Reshaping a nanobody against a DUF4919 domain

How do you hold on to a surface made mostly of helices, whose backbone hydrogen bonds are largely spoken for? The site we are considering, on a DUF4919 domain-containing protein from Algoriphagus, offers mainly aromatic and aliphatic side chains, with a few polar and charged groups among them. A binder has to cover the greasy parts without stranding the polar ones away from water.

Here is the target: MKLKNLLFLLWFISIGLSSPLLAQNFSYEQEFEEYLSRSEDPQSEFFYENLLLRFNQGDTTLNSRDILHLLIGFTQKEEFKPYEYFRKERDIYSLVEDNQYEKALNAADSLLAKVPVSQQTILSKAAALYYLEMKDESGLEIWKFNKIMEAMAWSGDGTSPETAFFALGPADGQNFIQLFLGQSIGTMGSGSDKYGNFVDILEMVFIDETGQQKAAPVYFQIEHASKTLEEMLKGIDN

And here is the starting nanobody: QVQLQESGGGLVQAGGSLRLSCAASGSSIRGELVGWYRQAPGKQREFVAISLPGFMIYAGSVKGRFTISRDNAKNTVYLQMNSLEPEDTAVYYCNVDIDRKEYWGQGTQVTVSA

This is the structural model for those sequences.
């Protein structure tokens, strides 16, 4: 049990993610509300609208703490509906796959105006821009995707419910494993941390250095997303 | 300092296969756009394949025969080339875009004989 966890951690480090031996950068239970408060304060350096402008402009001085404030700030926006965008994201992806690059770009711009941190839509836009030979603009979208991934990686170590990676919603944790780490997902489940915050538990499937297939749970903090599902279901009942 | 080293080229008969490798050092390719281009004698460098998160994109002339892949743990990009044809003869270049900067390898020769 402990040896398998150590082997997973060594493999995890080998793919370039933050070591679990680093000091904890973010505690959801203790810091989420503080991050949110700063993101809503026009006098704060972490004011959402200022961070969003800098993010959209590709400001290379943004660090993972800044991007995490941007993500947390988005959880309070009217457009934060992590269980509702998936069809639009799929439609845009399909336009790219069907070689309809200008339509994909237009649709991606429309969705990103409302959901500027949609990981799938950012990538679909990057692909469309690349096909349209707009490489500088495509590079900006790739940069945005990687900044979001880096902020998620900075926010935790993913090895327990209490040190879970921050994720905007379930799809964002799945993207982290599949699109960023390049690994498969086995079983998917959920649980709680010791404070009762809702977490996603995704089994990451990987090949170790000996060629053997291994699996380990990866934890994603999505309490804020679970609350939106409750509100959505209340609206349906009315 | 980002450096790219291609390998795996060589001489092969038509219908054969080769696997090209591009080992990156100095920076991680995780989450980055990576690709393969080629240049035949007397021709412009042309797109072969690229990979970005969620997408793998191929030139029409190689679709179905070539497969791009990556191994983030080894910081390496691959091009599996099957059903090779003489017109696939070219110098093949690895390309990566890291932090909005473009990097190229020195190239590896692929020669396909009839």
């Amino acid at each position: 049990m402990k040896l398998k966890n150590l082997l997973f951690l060594l493999w995890f480090i080998s793919i370039g993610l933050s070591s679990p031996l680093l000091a904890q950068n973010f505690s959801y239970e203790q810091e989420f509300e503080e991050y949110l408060s700063r993101s809503e304060d026009p006098q704060s350096e972490f004011f959402y609208e200022n961070l969003l402008l800098r993010f959209n402009q590709g400001d290379t001085t943004l660090n993972s703490r800044d991007i995490l404030h941007l993500l947390i700030g988005f959880t309070q926006k009217e457009e934060f509906k992590p269980y509702e965008y998936f069809r639009k994201e799929r439609d845009i992806y399909s336009l790219v796959e069907d070689n309809q690059y200008e339509k994909a770009l237009n649709a991606a711009d429309s969705l990103l105006a409302k959901v500027p941190v949609s990981q799938q839509t950012i990538l679909s836009k990057a692909a469309a821009l690349y096909y349209l030979e707009m490489k500088d603009e495509s590079g900006l979208e790739i940069w945005k995707f990687n900044k979001i991934m880096e902020a998620m990686a900075w926010s935790g170590d993913g090895t327990s419910p209490e040190t879970a990676f921050f994720a905007l919603g379930p799809a964002d944790g799945q993207n982290f494993i599949q699109l960023f780490l390049g690994q498969s997902i086995g079983t998917m489940g959920s649980g709680s941390d010791k404070y009762g915050n809702f977490v996603d538990i995704l089994e990451m499937v990987f090949i170790d250095e000996t060629g053997q297939q291994k699996a380990a749970p990866v934890y994603f903090q999505i309490e804020h997303a679970s609350k939106t599902l409750e509100e959505m279901l209340k609206g349906i009942d009315n | 300092q980002v450096q790219l080293q291609e390998s795996g080229g060589g001489l092969v008969q038509a219908g054969g296969s080769l696997r090209l490798s591009c080992a990156a050092s100095g920076s991680s390719i995780r989450g980055e756009l990576v690709g393969w281009y080629r240049q035949a004698p007397g021709k412009q460098r042309e797109f072969v394949a690229i990979s970005l998160p969620g997408f793998m994109i191929y030139a029409g002339s190689v679709k179905g025969r070539f497969t791009i892949s990556r191994d983030n743990a080894k910081n390496t990009v691959y091009l599996q080339m099957n059903s090779l044809e003489p017109e696939d003869t070219a110098v093949y270049y690895c390309n990566v875009d890291i932090d909005r900067k473009e990097y190229w390898g020195q190239g590896t020769q692929v020669t396909v004989s009839a």

Nothing here is measured experimentally; structures and binding effects alike are computational predictions. Residues are numbered sequentially along each chain, not by an antibody scheme. We compare each mutant with the parent sequence, meaning the best design up to that point.

1. We begin with Ile50 to Val, Pro53 to Arg and Glu102 to Pro in the binder, and the predicted classification is strongly affinity-reducing. In the parent, CDR2 sets Ile50 against target Tyr130 and Pro53 against Leu123 and Phe145, while Glu102 in CDR3 forms a salt bridge with target Lys135. The mutant has no reliable bound structure to inspect. A charge in a greasy patch and a forfeited ion pair are both plausible costs, but we cannot separate them. The parent stays.

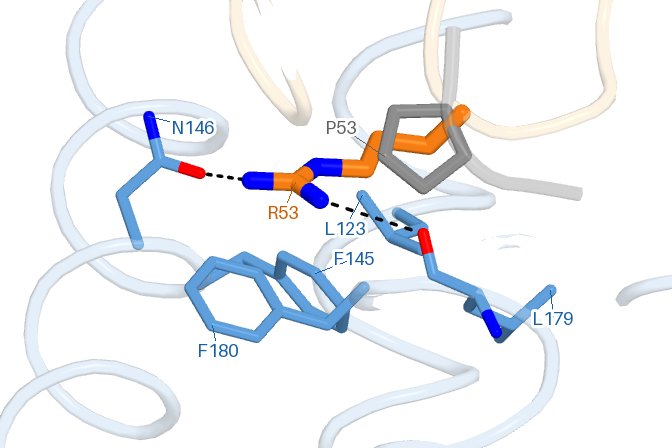
Binder Pro53 to Arg near target Leu123, Phe145 and Phe180, with the old side chain gray, the new one orange and target residues blue. Only one of the repeated predictions is pictured each time, with dashes for its possible hydrogen bonds; the discussion ignores those that don't recur across predictions.

2. The Leu33 to Ile, Ile57 to Leu and Asp99 to Tyr form of the binder is predicted to grip the target far more tightly. In CDR1, residue 33 keeps target Tyr130 and adds Ile142; in CDR2, residue 57 keeps Tyr131 and adds Ala127. In CDR3, where Asp99 only grazes target Trp143, the tyrosine covers Gly58, Thr60, Gly139, Leu140 and Trp143, although binder Arg100 loses the last two. The backbone of binder Tyr58 also gains a hydrogen bond to target Tyr131. Broader nonpolar coverage may explain the gain, though no single mutation can claim it. All three go forward.

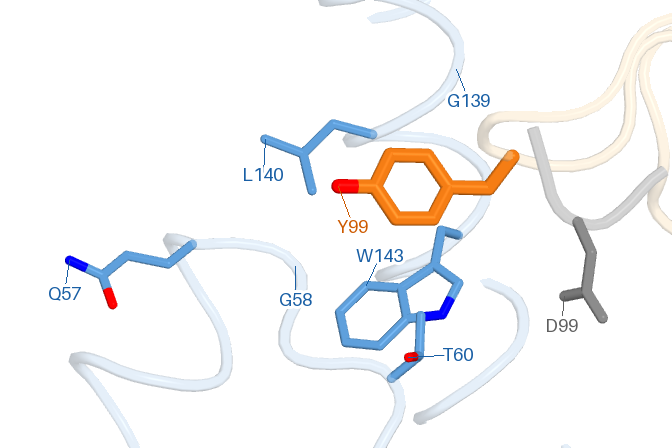
Binder Asp99 to Tyr, with target Gly58, Thr60, Gly139, Leu140 and Trp143.

3. If the binder now takes on Tyr99 to Asn, its predicted engagement with the target is enhanced. Notice that the asparagine makes no lasting contact, and the Tyr58 hydrogen bond disappears too. Its neighbor Arg100, however, settles against target Gly139 and Trp143. Perhaps the ring competes with the arginine for that surface; either way, its many contacts prove dispensable. We keep Asn99.

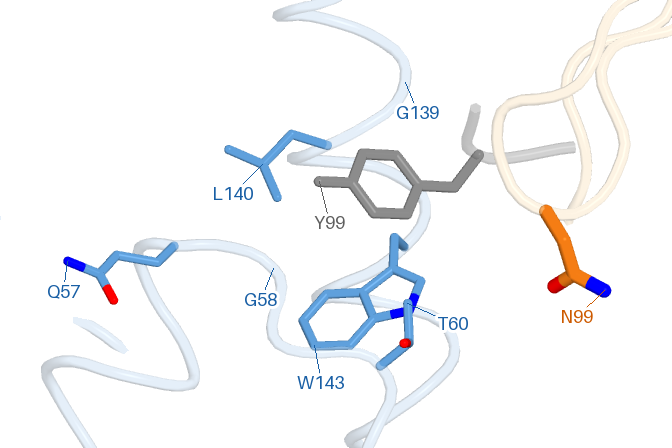
Binder Tyr99 to Asn, with target Gly58, Thr60, Gly139, Leu140 and Trp143.

4. Next comes the Glu32 to Tyr and Arg100 to Gln variant, and the computed verdict is an impaired binder. Residue 32 in CDR1 only brushes target Ile142 and Asn146 in either form. Gln100 keeps Gly139 and Leu140, but gives up Trp143 and the arginine's hydrogen bond to the backbone of target Gly58. The shorter reach is a likely cause, though Tyr32 may contribute. Neither is kept.

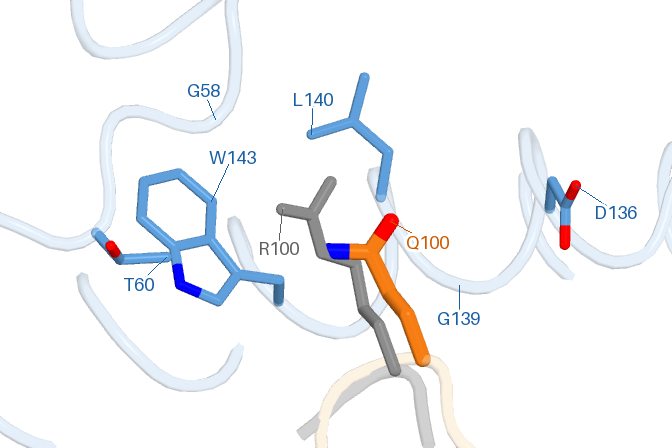
Binder Arg100 to Gln, with target Gly58, Gly139, Leu140 and Trp143.

5. Should Ile50 to Trp be adopted, we expect the target to be held far more weakly. Both side chains meet target Tyr130, so the larger one finds no new partner. Meanwhile, binder framework residue Phe47 loses Tyr130, Leu57 loses Tyr131, and Arg30 loses a hydrogen bond to the backbone of target Leu181. I read this as an oversized ring displacing its neighbors. Ile50 stays.

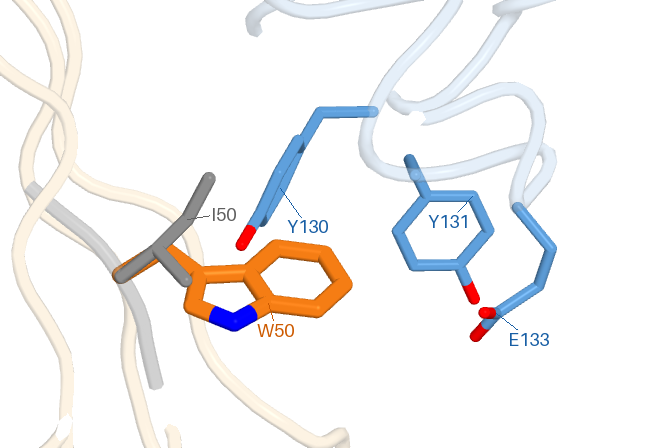
Binder Ile50 to Trp, with target Tyr130, Tyr131 and Glu133.

6. For the mutant with Arg30 to Met and Phe55 to Trp, the predicted classification is affinity-enhancing. In CDR1, Met30 trades hydrogen bonds with the backbone of target Phe180 and Leu181 for nonpolar contact with both. In CDR2, Trp55 retains the phenylalanine's partners, Tyr93, Val96, Leu123, Ser124 and Ala127, adds Glu97, and hydrogen-bonds to the Leu123 backbone. An indole suits such a spot, being a broad nonpolar face with a donor on its edge. Binder Leu57 gains target Tyr130 and the Tyr58 hydrogen bond returns, while Leu52 loses Ala126 and Ala127. The mutations share the credit, and both enter the parent sequence.

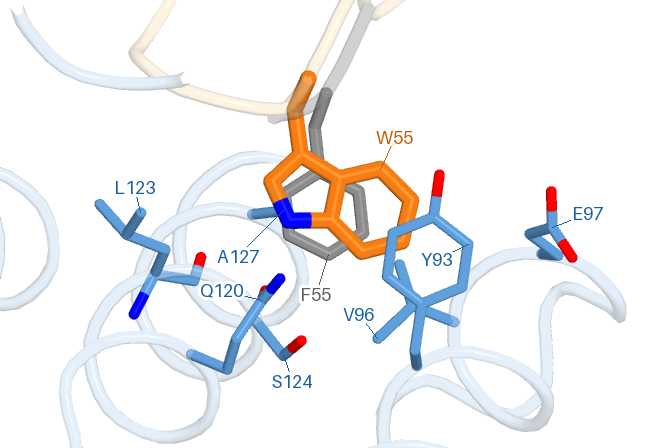
Binder Phe55 to Trp, with target Tyr93, Val96, Glu97, Leu123, Ser124 and Ala127.

7. The Trp55 to Gln form is modelled as gripping much less tightly. Glutamine reaches only target Tyr93 and Ala127, and the bond to Leu123 is gone. Binder Phe47 and Tyr58 also let go of target Tyr131. Since glutamine can donate hydrogen bonds too, a donor alone seems insufficient without the ring that fills the space. We retain Trp55.

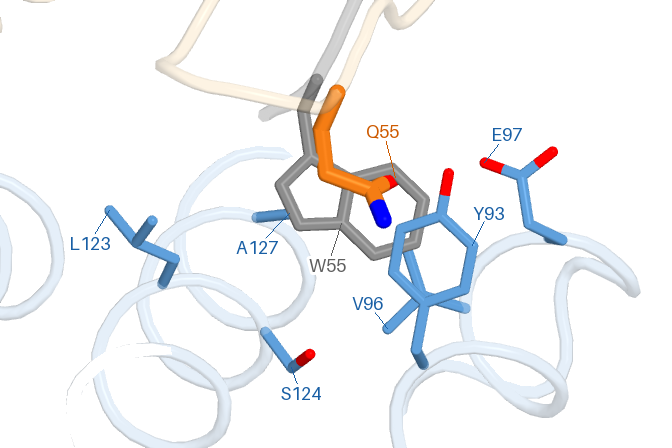
Binder Trp55 to Gln, with target Tyr93, Val96, Leu123 and Ala127.

8. With Gly31 to Tyr, Ile50 to Asp and Asn95 to Asp, the binder's engagement is predicted to be severely impaired. In the parent, the backbone of Gly31 in CDR1 hydrogen-bonds to target Asn146, Ile50 rests against Tyr130, and Asn95 in CDR3 skims Tyr130 and Lys135. No dependable complex emerges for the mutant. Crowding at 31 or the cost of burying carboxylates could be responsible, and we discard all three.

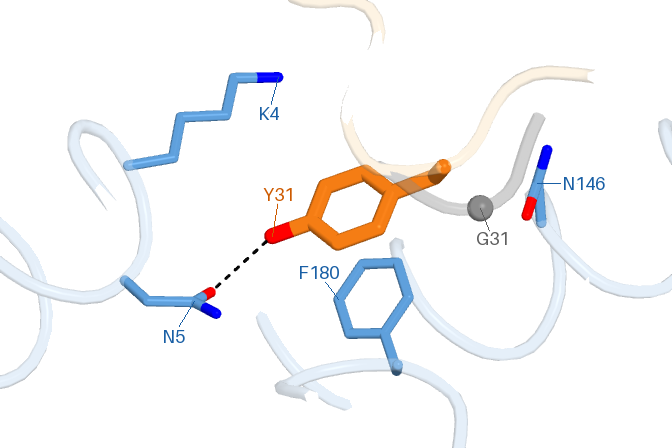
Binder Gly31 to Tyr, with target Lys4, Asn5, Asn146 and Phe180.

9. For Leu52 to Thr in CDR2, the predicted verdict is a greatly impaired binder. Both residues touch target Ile142, so the contacts do not explain the result. Threonine is shorter and more polar, and may fill the space or support the loop less well. Leu52 remains.

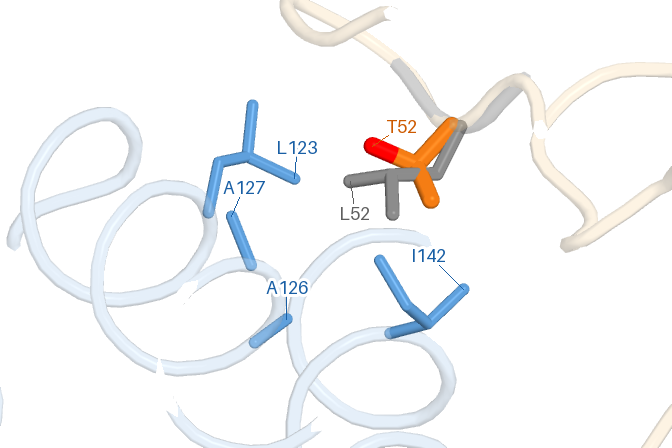
Binder Leu52 to Thr, with target Leu123, Ala126, Ala127 and Ile142.

10. Should we adopt Met30 to Ser and Trp55 to Phe, the target is expected to be held much more weakly. Ser30 loses target Leu181 and makes only glancing contact with Phe180 and Asn146. Phe55 keeps most of the tryptophan's partners but lacks Glu97 and the bond to Leu123. Both changes shed nonpolar surface, a plausible cause that we cannot divide between them. The parent is unchanged.

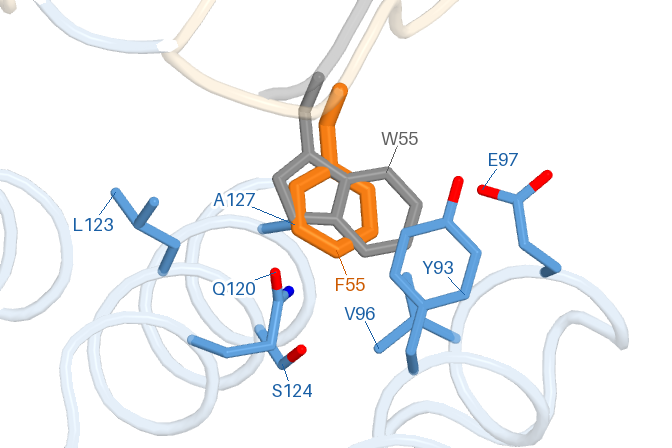
Binder Trp55 to Phe, with target Tyr93, Val96, Glu97, Leu123 and Ala127.

11. Now take Gly31 to Ser, Gly54 to Thr and Leu57 to Phe, whose computed classification is strongly affinity-reducing. The parent's Gly31 bonds to target Asn146, Gly54 in CDR2 lies just within reach of Tyr93 and Leu179, and Leu57 nestles against Ala127, Tyr130 and Tyr131. The mutant's placement is too uncertain to interpret. Every mutation adds bulk, and replacing glycines may strain the loops. None goes forward.

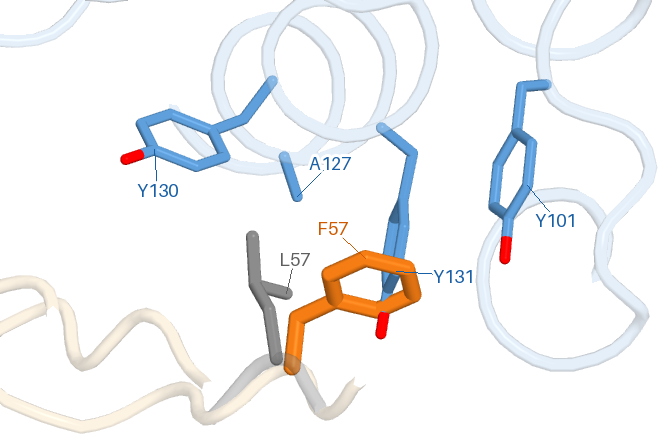
Binder Leu57 to Phe, with the variant laid onto the earlier design's pose, near target Ala127, Tyr130 and Tyr131.

12. The form carrying Met30 to Phe, Gly31 to Asn and Arg100 to Thr has a far looser predicted grip. Phe30 keeps target Phe180 and Leu181. Asn31, though, replaces the backbone bond to Asn146 with faint contacts nearby, and Thr100 falls away from Gly139, Leu140 and Trp143. Those losses make 31 and 100 the likelier culprits, without clearing Phe30. We keep the parent.

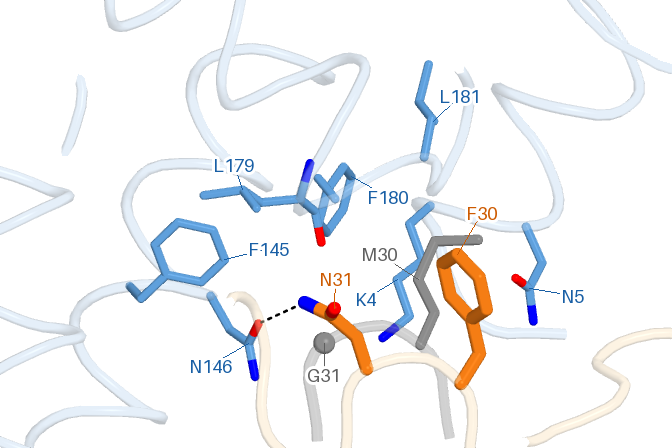
Binder Met30 to Phe and Gly31 to Asn, with target Phe145, Asn146, Phe180 and Leu181.

13. If the binder takes on Leu57 to Phe and Glu102 to Asp, its modelled engagement is sharply impaired. Asp102 preserves the salt bridge with target Lys135. Phe57 keeps Ala127 and Tyr131 but loses Tyr130; binder Phe47 loses both target tyrosines, and Trp55 loses its close fit against Leu123. This suggests that the rigid ring disrupts the local packing, although the shorter acid may also cost something. Neither is retained.

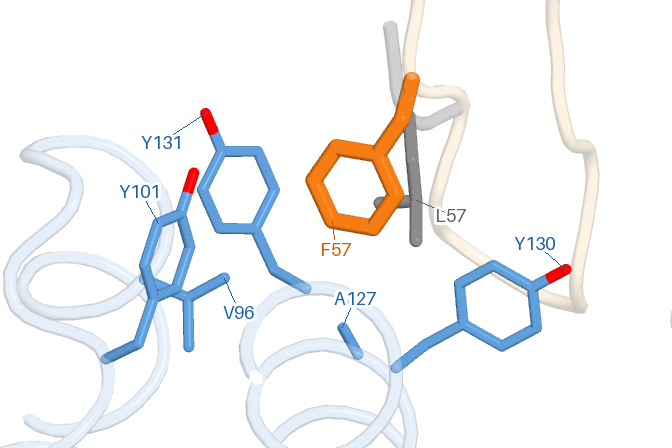
Binder Leu57 to Phe, with target Val96, Ala127, Tyr130 and Tyr131.

14. For the Ser28 to Thr, Gly54 to Leu and Arg100 to Trp variant, the computed verdict is a much poorer binder. Leu54 now presses against target Tyr93, Gln120, Leu123 and Leu179. Trp100 keeps the arginine's partners and adds Asp136, including a hydrogen bond to its backbone, while binder Trp55 gains one to Ser124. Against that, residue 28 in CDR1 leaves target Leu3, and the salt bridge from Glu102 to Lys135 breaks. These losses, or loop strain, may outweigh the added contacts. The parent stands.

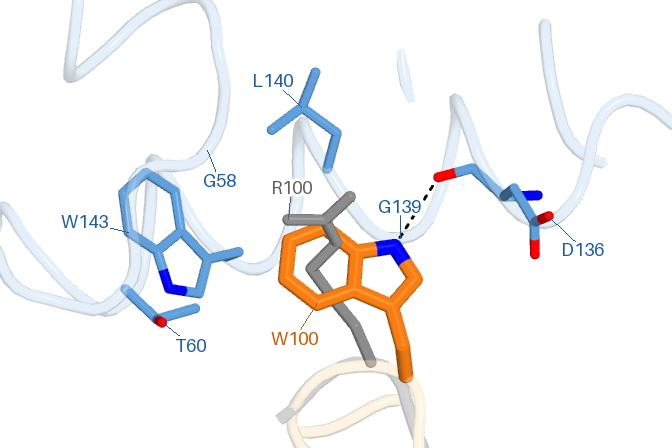
Binder Arg100 to Trp, with target Asp136, Gly139, Leu140 and Trp143.

The best design overall is therefore mutant 6, which differs from the start by Met30, Ile33, Trp55, Leu57 and Asn99. It is predicted to bind far better than the start, through a confidently modelled interface.

Its sequence is: QVQLQESGGGLVQAGGSLRLSCAASGSSIMGEIVGWYRQAPGKQREFVAISLPGWMLYAGSVKGRFTISRDNAKNTVYLQMNSLEPEDTAVYYCNVDINRKEYWGQGTQVTVSA

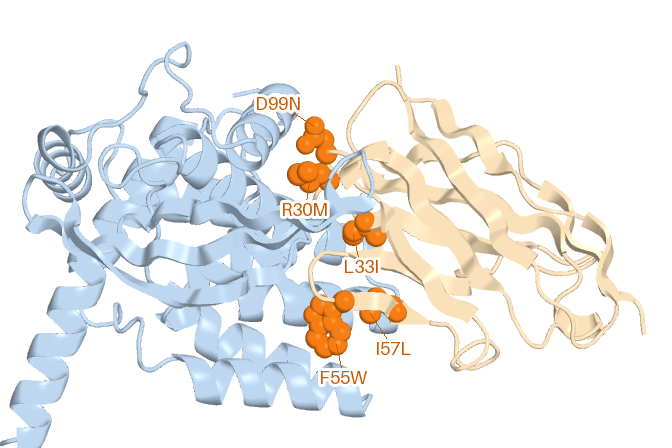
The whole final complex, with the target pale blue, the binder pale orange and side chains that differ from the start as orange spheres.

So what does this target want? The predictions favor a large aromatic at binder position 55, with tryptophan spanning target Tyr93, Val96, Leu123 and Ala127. Around it they favor moderately sized aliphatic side chains: Ile50 and Leu57 at target Tyr130 and Tyr131, supported by framework Tyr37 and Phe47, and Ile33 and Leu52 at target Ile142. Binder Pro53 covers target Leu123 and Phe145, and Met30 covers Phe180 and Leu181. The favored design also keeps the Gly31 backbone bond to target Asn146, a long Arg100 across Gly139, Leu140 and Trp143, and Glu102 paired with Lys135.

The predictions argue most directly against tryptophan at 50, threonine at 52, glutamine at 55 and tyrosine at 99. They also discourage phenylalanine at 57 and replacing Gly31, Gly54 or Arg100, though those changes appear only in combination. Throughout, they favor side chains that fit alongside their neighbors over ones that merely touch more of the target.